Replacements in an antibody Fv modeled against a DUF2750 domain-containing protein

The target is a DUF2750 domain-containing protein from Gammaproteobacteria.

Target sequence: MTYKLNDKQFESIQKLADHERYDYFLKKVADWEEIWSLHSPEGWVELSSSDGEECLPIWPHPDFAKAWAVDDWSDCQPKAITLEVWLERWTPGLERDNTMLAVFPVDEEEGLVVAPSELKEAILGELEQG

Starting Fv, numbered sequentially along each chain: VH: QVQLQESGPGLVKPSETLSLTCTVSGFNITYNKLHWVRQAPGKGLEWLGVIGVRGSTHYNTPFTSRLTISVDTSKNQFSLKLSSVTAADTAVYYCARRHQGRLGHWGQGTLVTVSS VL: EIVLTQSPDFQSVTPKEKVTITCRASQSIDSNLHWYQQKPDQSPKLLIKHVSILESGIPSRFSGSGSGTDFTLTINSLEAEDAATYYCQQRDGNRLTFGQGTKLEIK

A model of the two together, with the target as the first chain:
């Protein structure tokens, strides 16, 4: 179960700048305690960043992930990871694999690209405040 | 499975410190907020305070000078200390796990009586 | 600080009747209003989350509604097992606030 996202919110949030979508991501993930990515029959979707880094794309809500999954990605489905599993198991695994995170991509905008440990610290900061 | 269990002395003398421990299992204590809530006999629920994932504490206003909440991650334990107790502090004390702004998992509660 | 005021404090009710309990917030809050049921000698149990979403295993005779400052818990056809005290709760940052409670007893 995730938060309600109406059409007006959906449209306006996708128009935010990369830093604003990052802040939005942190707040929603801290409140709702889940992270969304895309899963295909072959596994989790991975991308190359503009700097050539291997990245996992992540979103705060399945509707944003589904809207991004067009063309070559149209066979992918949003899949949630609970925040506790993310912090305990995914963060160390992604660090081990040198996989970066593309936070809240929209169309051709990859979003902020951050290290898994950097995202963990940001989420913990958000959890602490509220 | 998520479990919380309060423990501590059932009887505390006036002016002394009430000290309770909550032992948890089934979740990672370092990524969860734990709340203390109490209920005087025949009365309603009273929120006491919370400890955050980085150890910051927030207390209900009447208790700010008397209440200490702490965590020991190595023992999977949260603790409550309430100093200078009176008969008004007689209550059932609960620990509870916060999830999405609400308390979905509660301990069974422990009655603490403040009496000479 | 946000204060939650429930009404009524106490109600004697007959099985099969519709029961309504209100919770009023001292200032506007979002949909972060939750309801708990507490039976005698038991811990509180989450009943309804985010105003209107029933927790798993809660009978459909329970429902919640409201927005802003005024919120309602409804029991559409009261059963004897519903005799309990009901609390509303909200979150403001790290702080939680409970209403004073509404006790339902069977006539």
């Amino acid at each position: 179960m995730t938060y309600k996202l109406n059409d007006k919110q959906f449209e306006s949030i996708q128009k935010l700048a990369d830093h604003e979508r990052y802040d939005y991501f942190l707040k929603k993930v801290a409140d709702w305690e889940e992270i969304w990515s895309l899963h295909s029959p072959e596994g989790w979707v991975e991308l190359s960043s503009s700097d050539g880094e291997e990245c996992l794309p992540i979103w705060p809500h399945p509707d944003f992930a589904k809207a991004w999954a067009v063309d070559d990605w149209s066979d992918c489905q949003p899949k949630a990871i609970t925040l506790e599993v993310w912090l305990e198991r995914w963060t160390p695994g992604l660090e081990r694999d040198n996989t970066m995170l593309a936070v809240f991509p929209v169309d051709e905008e990859e979003g902020l690209v951050v290290a898994p440990s950097e995202l963990k610290e940001a989420i913990l900061g958000e959890l602490e405040q509220g | 499975q998520v479990q919380l269990q309060e423990s501590g002395p059932g009887l505390v003398k006036p002016s002394e410190t009430l000290s309770l421990t909550c032992t948890v299992s089934g979740f990672n204590i370092t990524y969860n907020k734990l709340h203390w809530v109490r209920q005087a006999p025949g009365k309603g629920l009273e929120w006491l305070g919370v400890i955050g994932v980085r150890g910051s504490t927030h207390y209900n206003t009447p208790f700010t000078s008397r209440l200490t909440i702490s965590v020991d991650t190595s023992k999977n334990q949260f603790s409550l200390k309430l100093s200078s107790v009176t008969a008004a502090d007689t209550a059932v004390y609960y620990c509870a796990r916060r999830h999405q702004g609400r308390l979905g998992h509660w301990g069974q509660g422990t009655l603490v009586t403040v009496s000479s | 600080e946000i204060v939650l005021t429930q009404s009524p404090d106490f109600q004697s009710v007959t099985p099969k009747e519709k029961v309504t309990i209100t919770c009023r917030a001292s200032q506007s809050i979002d949909s972060n209003l939750h309801w708990y049921q507490q039976k005698p000698d038991q811990s509180p149990k989450l009943l309804i989350k985010h105003v209107s979403i029933l927790e798993s295993g809660i009978p459909s005779r329970f429902s919640g509604s409201g927005s802003g400052t005024d919120f309602t818990l409804t029991i559409n056809s009261l059963e004897a097992e519903d005799a309990a005290t009901y609390y509303c709760q909200q979150r403001d940052g790290n702080r939680l606030t409970f209403g004073q409670g509404t006790k339902l007893e069977i006539k």

All structures are computed, and every binding outcome is a prediction drawn from a modeled interface, not a measurement.

The first mutant, VH N32Q + VH R97L, underperforms the starting baseline in silico by a wide margin. In the baseline, VH N32 in CDR-H1 hydrogen-bonds to E84 on a target helix, and VH R97 in CDR-H3 forms a salt bridge with the same glutamate. The mutant cannot be placed reliably on the target. Glutamine lengthens the amide side chain and leucine removes the positive charge, so either could disturb the pairing with this carboxylate.

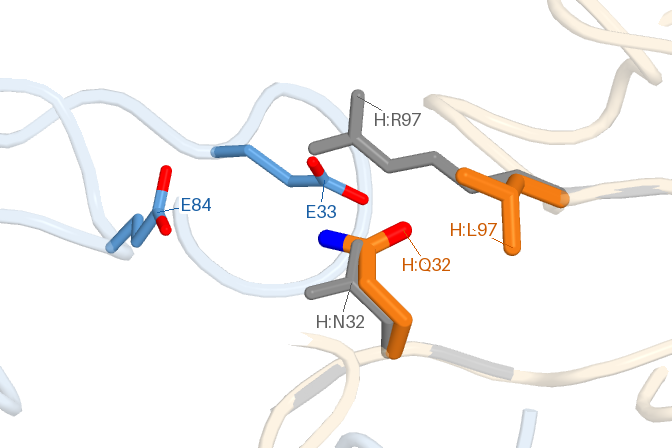
VH N32Q + VH R97L near target E33 and E84, with old side chains in gray, new ones in orange and target residues in blue. Here and below, any dashes link polar atoms that lie close in one sampled model; only those that persist from model to model count as bonds in the text.

With VH K33H, predicted affinity rises. The CDR-H1 lysine hydrogen-bonds to the backbone of target L127 in the C-terminal helix. Histidine keeps that bond and also rests against the leucine, which suggests that a compact polar ring fits better than a flexible chain. Elsewhere, VH R54 gains a salt bridge with target E128, while VH Q100 and VL K49 reach target M1. Hydrogen bonds are lost from VH V53 and VH S56 to target E128, and from VH R98 to target G130. This mutant becomes the baseline.

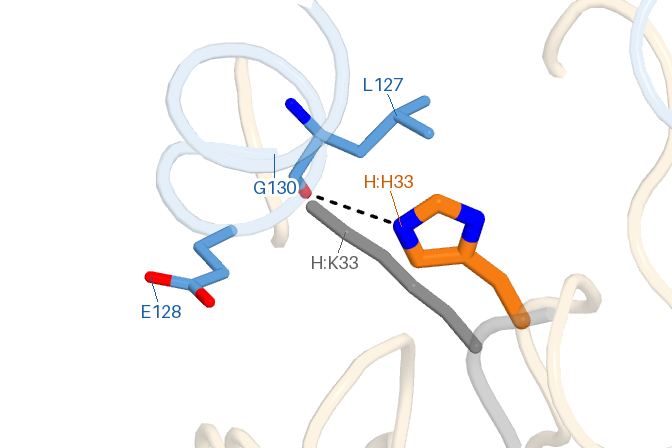
VH K33H with target L127, E128 and G130.

VH F27D + VH Y31H is far less likely to bind, by the model. In the baseline CDR-H1, VH F27 only grazes target E84, whereas VH Y31 lies against target E84, L87 and E88 and hydrogen-bonds to target K120. The mutant docks differently: both new residues hydrogen-bond to target S48, with VH D27 against target G52 and VH H31 against target E46, L47, S48 and E54. These contacts apparently make a poor substitute for those on the helices.

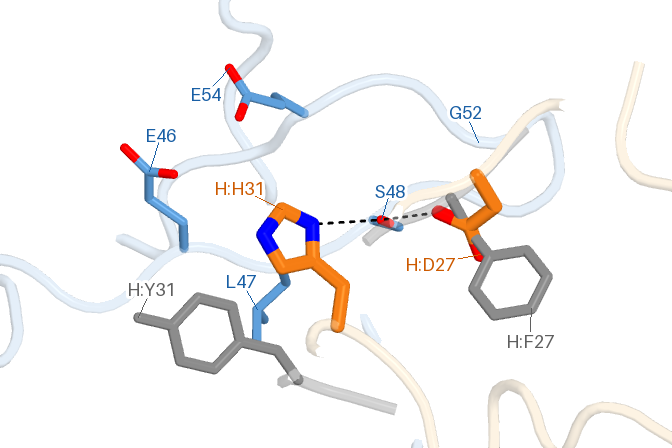
VH F27D + VH Y31H with target E46, L47, S48, G52 and E54, the old binder overlaid on the new pose.

VH N28P lowers predicted affinity sharply. This CDR-H1 asparagine sits against target E84, bonds to it through the binder's backbone and also hydrogen-bonds to target E88. With proline, the model finds no dependable binding mode. Proline lacks both a backbone NH and a side-chain amide, and it restricts loop shape, any of which could account for the loss.

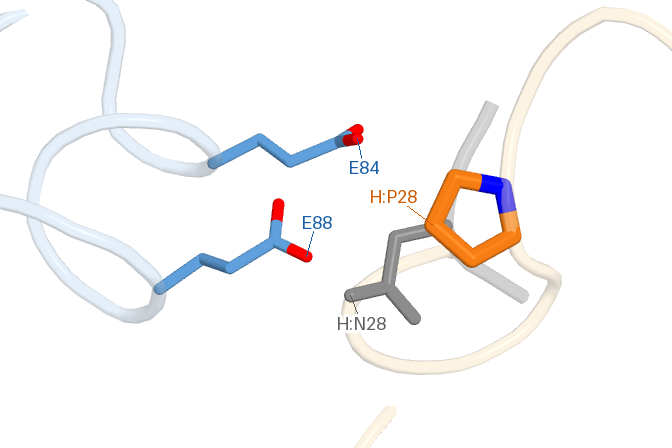
VH N28P overlaid on the baseline pose, with target E84 and E88.

VL S52D outperforms the baseline in silico. The serine in CDR-L2 has no lasting contact with the target, but aspartate forms a salt bridge with target K4 in the N-terminal loop. The gain probably comes from giving that lysine an oppositely charged partner. The replacement joins VH K33H in the baseline.

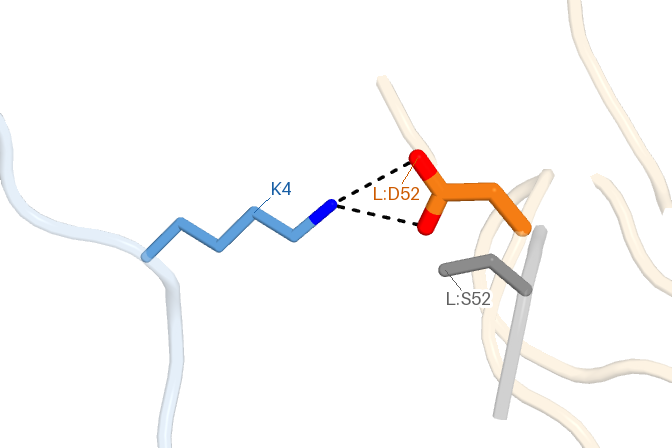
VL S52D with target K4.

Predicted affinity falls with VL N94D. The CDR-L3 asparagine hydrogen-bonds to the backbone of target E128 and Q129 and touches target G130. Aspartate stays against target G130 but trades those bonds for a backbone-to-backbone bond with it. VH H33 and VL R91 also lose their bonds to the backbone of target L127 and G130, respectively. A carboxylate cannot donate hydrogen bonds as an amide does, and the target's acidic C-terminal end may repel it.

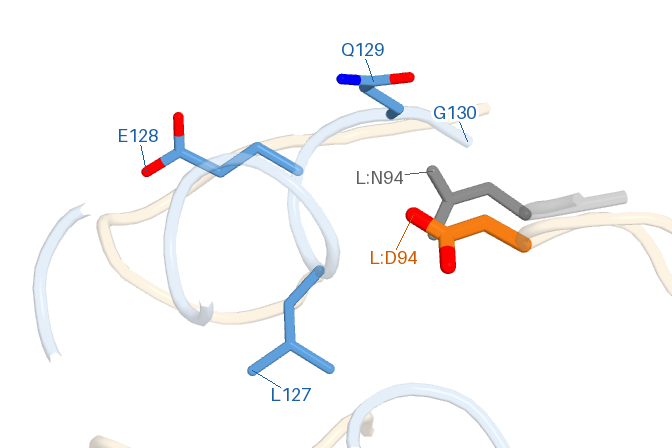
VL N94D with target L127, E128, Q129 and G130.

VH R98K + VL K49I underperforms heavily in silico. In the baseline, VH R98 in CDR-H3 only brushes target E33 and G130, and the framework residue VL K49 lies against target M1. The mutant's placement is uncertain. Such modest contacts do not explain so large a drop, and neither replacement can be singled out.

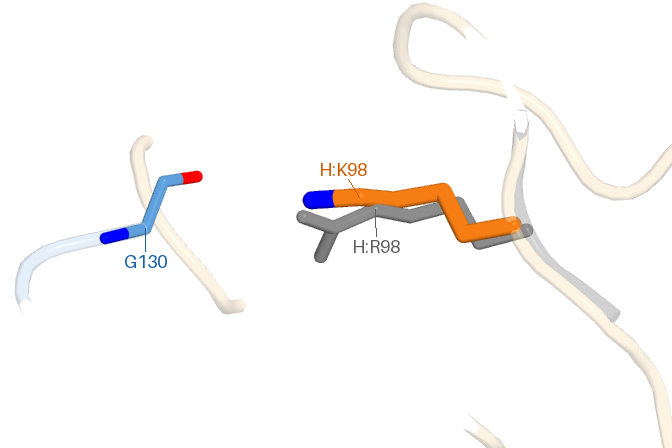
VH R98K with target G130.

The model rates VH H99E + VL I53T as more likely to bind. VH H99 in CDR-H3 rests on target E33 and hydrogen-bonds to it, whereas glutamate makes only marginal contact. In CDR-L2, threonine lies against target M1 as isoleucine does. VH Y31 gains packing against target K120 and VH Q100 against target M1, while VL N94 loses its packing against target G130. Giving up a hydrogen bond and placing an acid near another is not an obvious benefit, so the gain may be indirect. Both replacements enter the baseline, their separate effects unknown.

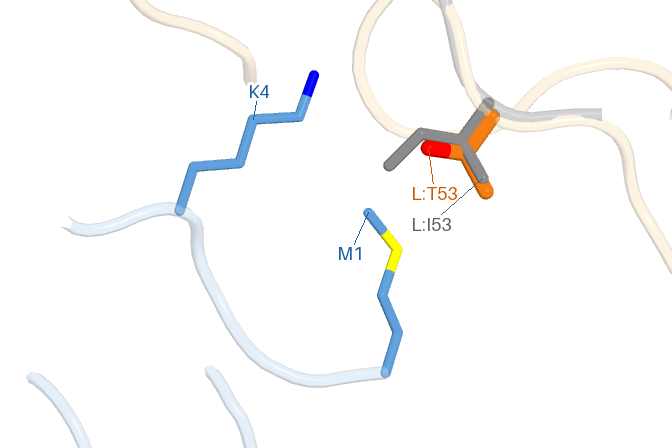
VL I53T with target M1 and K4.

For VH R54H + VL R91H, predicted affinity falls steeply. VH R54 in CDR-H2 forms salt bridges with target E121 and E128 and lies along target L124 and E128, but histidine retains only the leucine contact. VL R91 in CDR-L3 pairs with the charge of target D31 and bonds to the backbone of target G130, where histidine manages only a hydrogen bond to target D31. VH Y31 also loses packing and VH H33 its hydrogen bond, and new links from VH R98 to target E33 and from VL N94 to target L127 do not compensate. Histidine is probably too short and too weakly charged to replace arginine at one or both of these acidic sites.

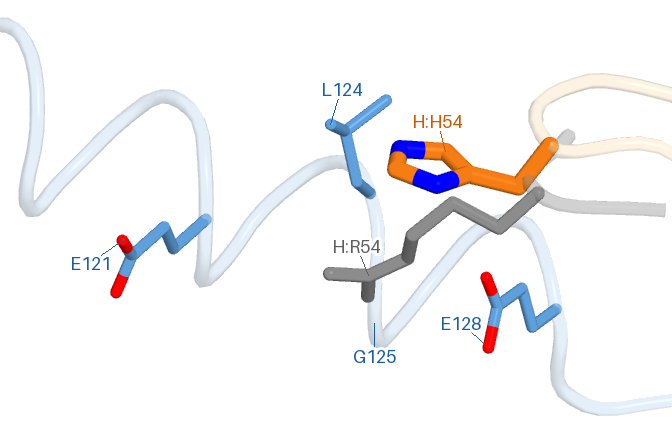
VH R54H with target E121, L124, G125 and E128.

VH N32L is much less likely to bind, by the model. Leucine is close to asparagine in size, but its side chain cannot hydrogen-bond to target E84, and no reliable complex emerges. Together with the earlier mutant containing VH N32Q, this suggests a need for a short polar side chain, although only leucine is tested alone.

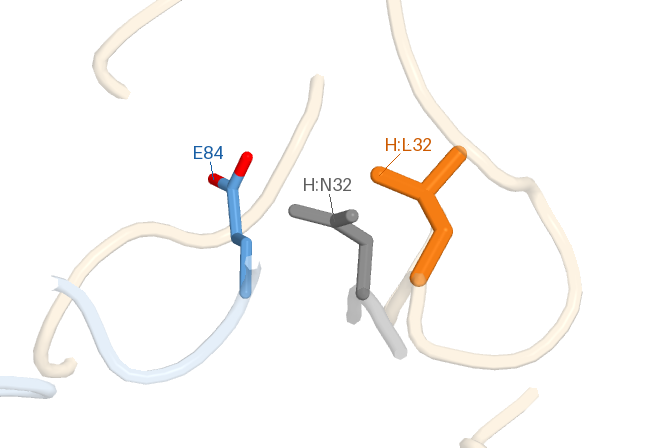
VH N32L with target E84.

VL T53V leaves predicted affinity essentially unchanged. Threonine and valine have similar branched shapes and both sit against target M1, so the hydroxyl appears dispensable. The baseline keeps threonine.

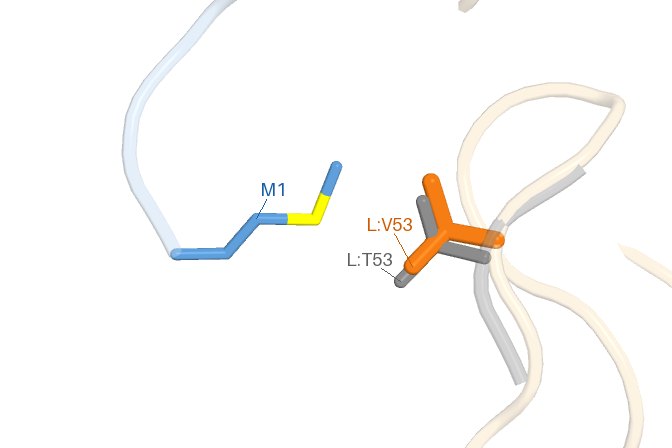
VL T53V with target M1.

In silico, VH V53W + VH R54N greatly underperforms the baseline. VH V53 in CDR-H2 nestles against target L124, L127 and E128, whereas tryptophan meets target L87 and L124. VH N54 lacks the arginine's salt bridges and scarcely reaches target L124 and E128. VH N28 loses packing against target E84 and VH Y31 its hold on target K120, though VL N94 gains a bond to the backbone of target L127. Lost charge and added bulk that shifts CDR-H1 are both plausible causes.

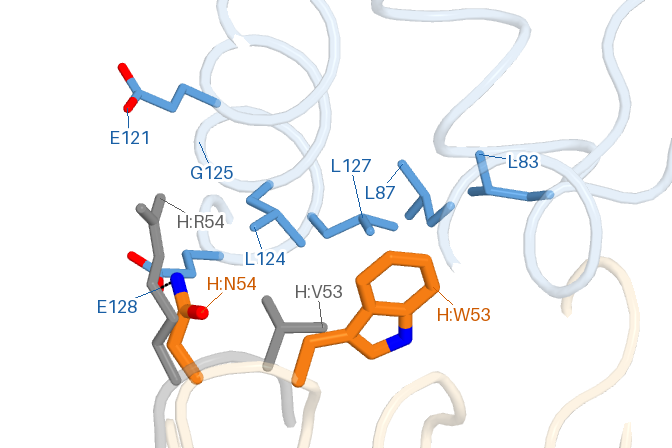
VH V53W + VH R54N with target L83, L87, E121, L124, G125, L127 and E128.

A large fall in predicted affinity follows VH V53H + VH Q100F. In the baseline, VH Q100 in CDR-H3 lies against target M1 and W32, hydrogen-bonds to their backbones and uses its own backbone to bond with target E33. The mutant has no well-defined position on the target. Phenylalanine cannot supply the side-chain bonds, and histidine puts a larger, polar ring where VH V53 meets target L124 and L127, so either may be responsible.

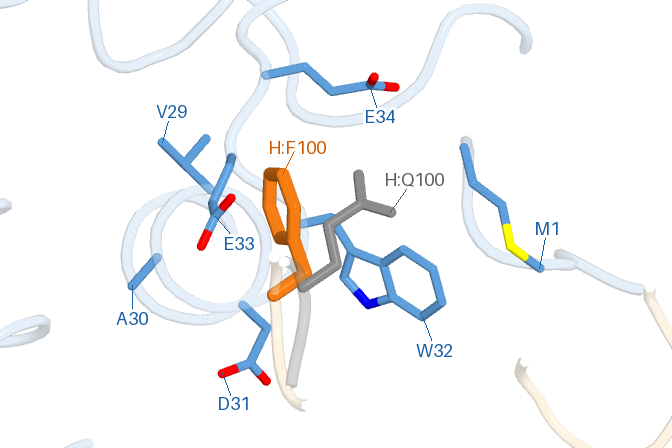
VH Q100F overlaid on the baseline pose, with target M1, V29, A30, D31, W32, E33 and E34.

VH Y31I makes binding far less likely, by the model. The tyrosine spans helical segments of the target, touching its L87, E88, K120 and L124 and hydrogen-bonding to the lysine. The isoleucine mutant yields no trustworthy docking. Hydrophobicity alone seems insufficient here without tyrosine's reach, flat ring or hydroxyl.

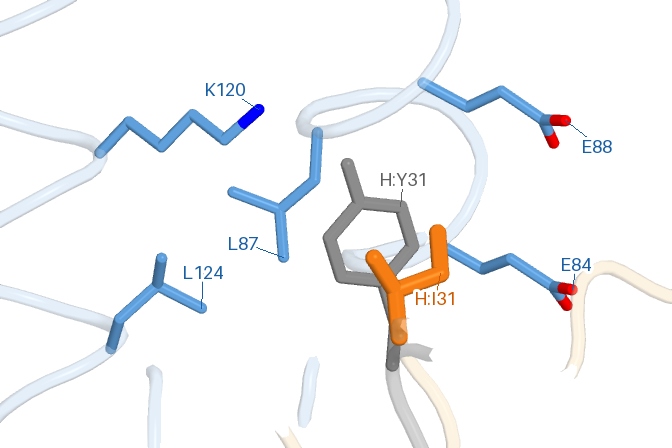
VH Y31I with target E84, L87, E88, K120 and L124.

VH Y31H + VH H33W underperforms severely in silico. It replaces both the tyrosine that reaches target K120 and the histidine that bonds to the backbone of target L127, and the model cannot settle on a complex. Histidine may be too short for the first site, in line with the other VH Y31 mutants, and tryptophan may be too large for the second.

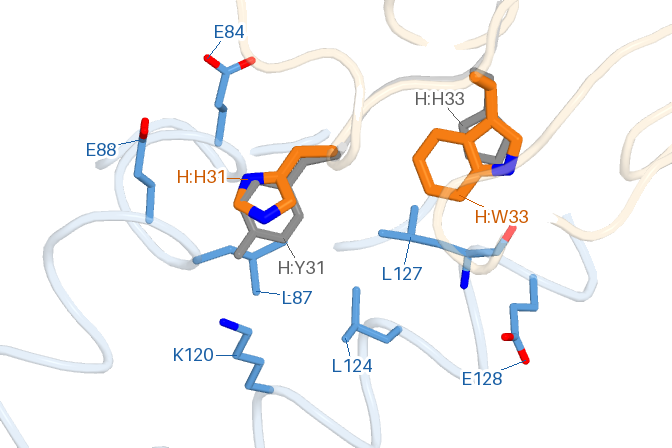
VH Y31H + VH H33W overlaid on the baseline pose, with target E84, L87, E88, K120, L124, L127 and E128.

With VL S31W + VL D52Y, predicted affinity falls far below the baseline. VL S31 in CDR-L1 makes no consistent contact, while tryptophan lies against target D31 and W32. However, VL Y52 only skims target K4 in place of the aspartate's salt bridge, and VH Q100 loses packing against target M1. The added aromatic contact apparently fails to offset these losses and could itself disturb the fit.

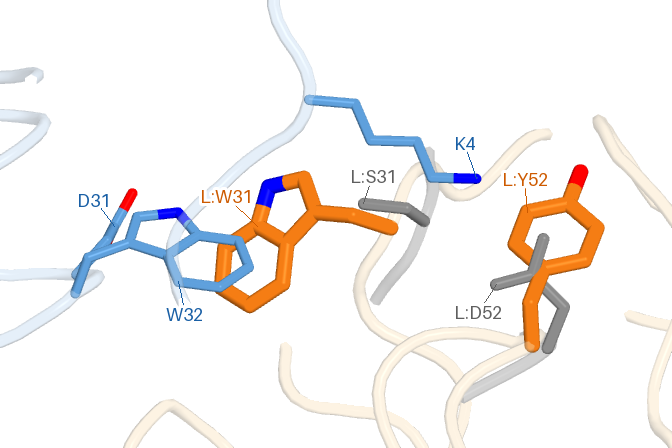
VL S31W + VL D52Y with target K4, D31 and W32.

The best design of the series is VH K33H + VH H99E + VL S52D + VL I53T. It far outperforms the starting Fv in silico, and its interface is modeled with confidence.

Final Fv: VH: QVQLQESGPGLVKPSETLSLTCTVSGFNITYNHLHWVRQAPGKGLEWLGVIGVRGSTHYNTPFTSRLTISVDTSKNQFSLKLSSVTAADTAVYYCARREQGRLGHWGQGTLVTVSS VL: EIVLTQSPDFQSVTPKEKVTITCRASQSIDSNLHWYQQKPDQSPKLLIKHVDTLESGIPSRFSGSGSGTDFTLTINSLEAEDAATYYCQQRDGNRLTFGQGTKLEIK

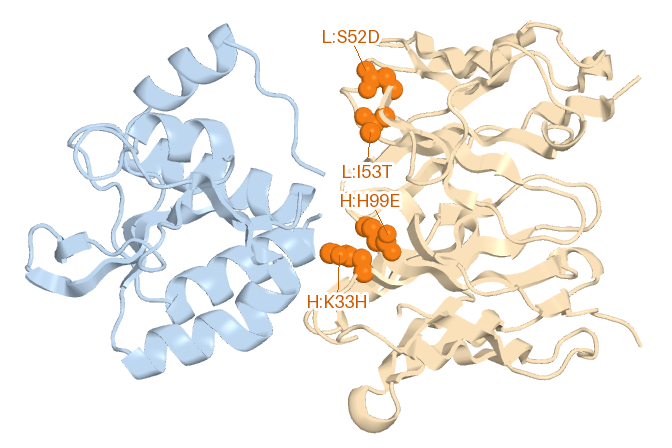
The final complex, with the target in pale blue, the binder in pale orange and side chains that differ from the start as orange spheres.

Against this target, the predictions favor a VH that fits closely to the helices. VH N28 and VH N32 offer short amides near target E84 and E88, and VH Y31 lays a hydroxyl-bearing ring across target L87, E88, K120 and L124. Along the C-terminal helix, the preferred set is a compact polar ring at VH H33, a small hydrophobic side chain at VH V53 and a long cation at VH R54 for target E121 and E128.

Around the target's termini and its D31 to E33 segment, the predictions favor amides at VH Q100 and VL N94 that can bond to backbone, arginine at VL R91 for target D31 and an acid at VL D52 for target K4. VL K49, VL H50 and VL T53 cover target M1, and the last accepts valine equally well. The model disfavors proline at VH 28, aliphatic replacements at VH 31 and VH 32, and an acid at VL 94. Shortening the salt-bridging arginines or adding bulky aromatics also looks unfavorable, although that evidence comes only from paired replacements.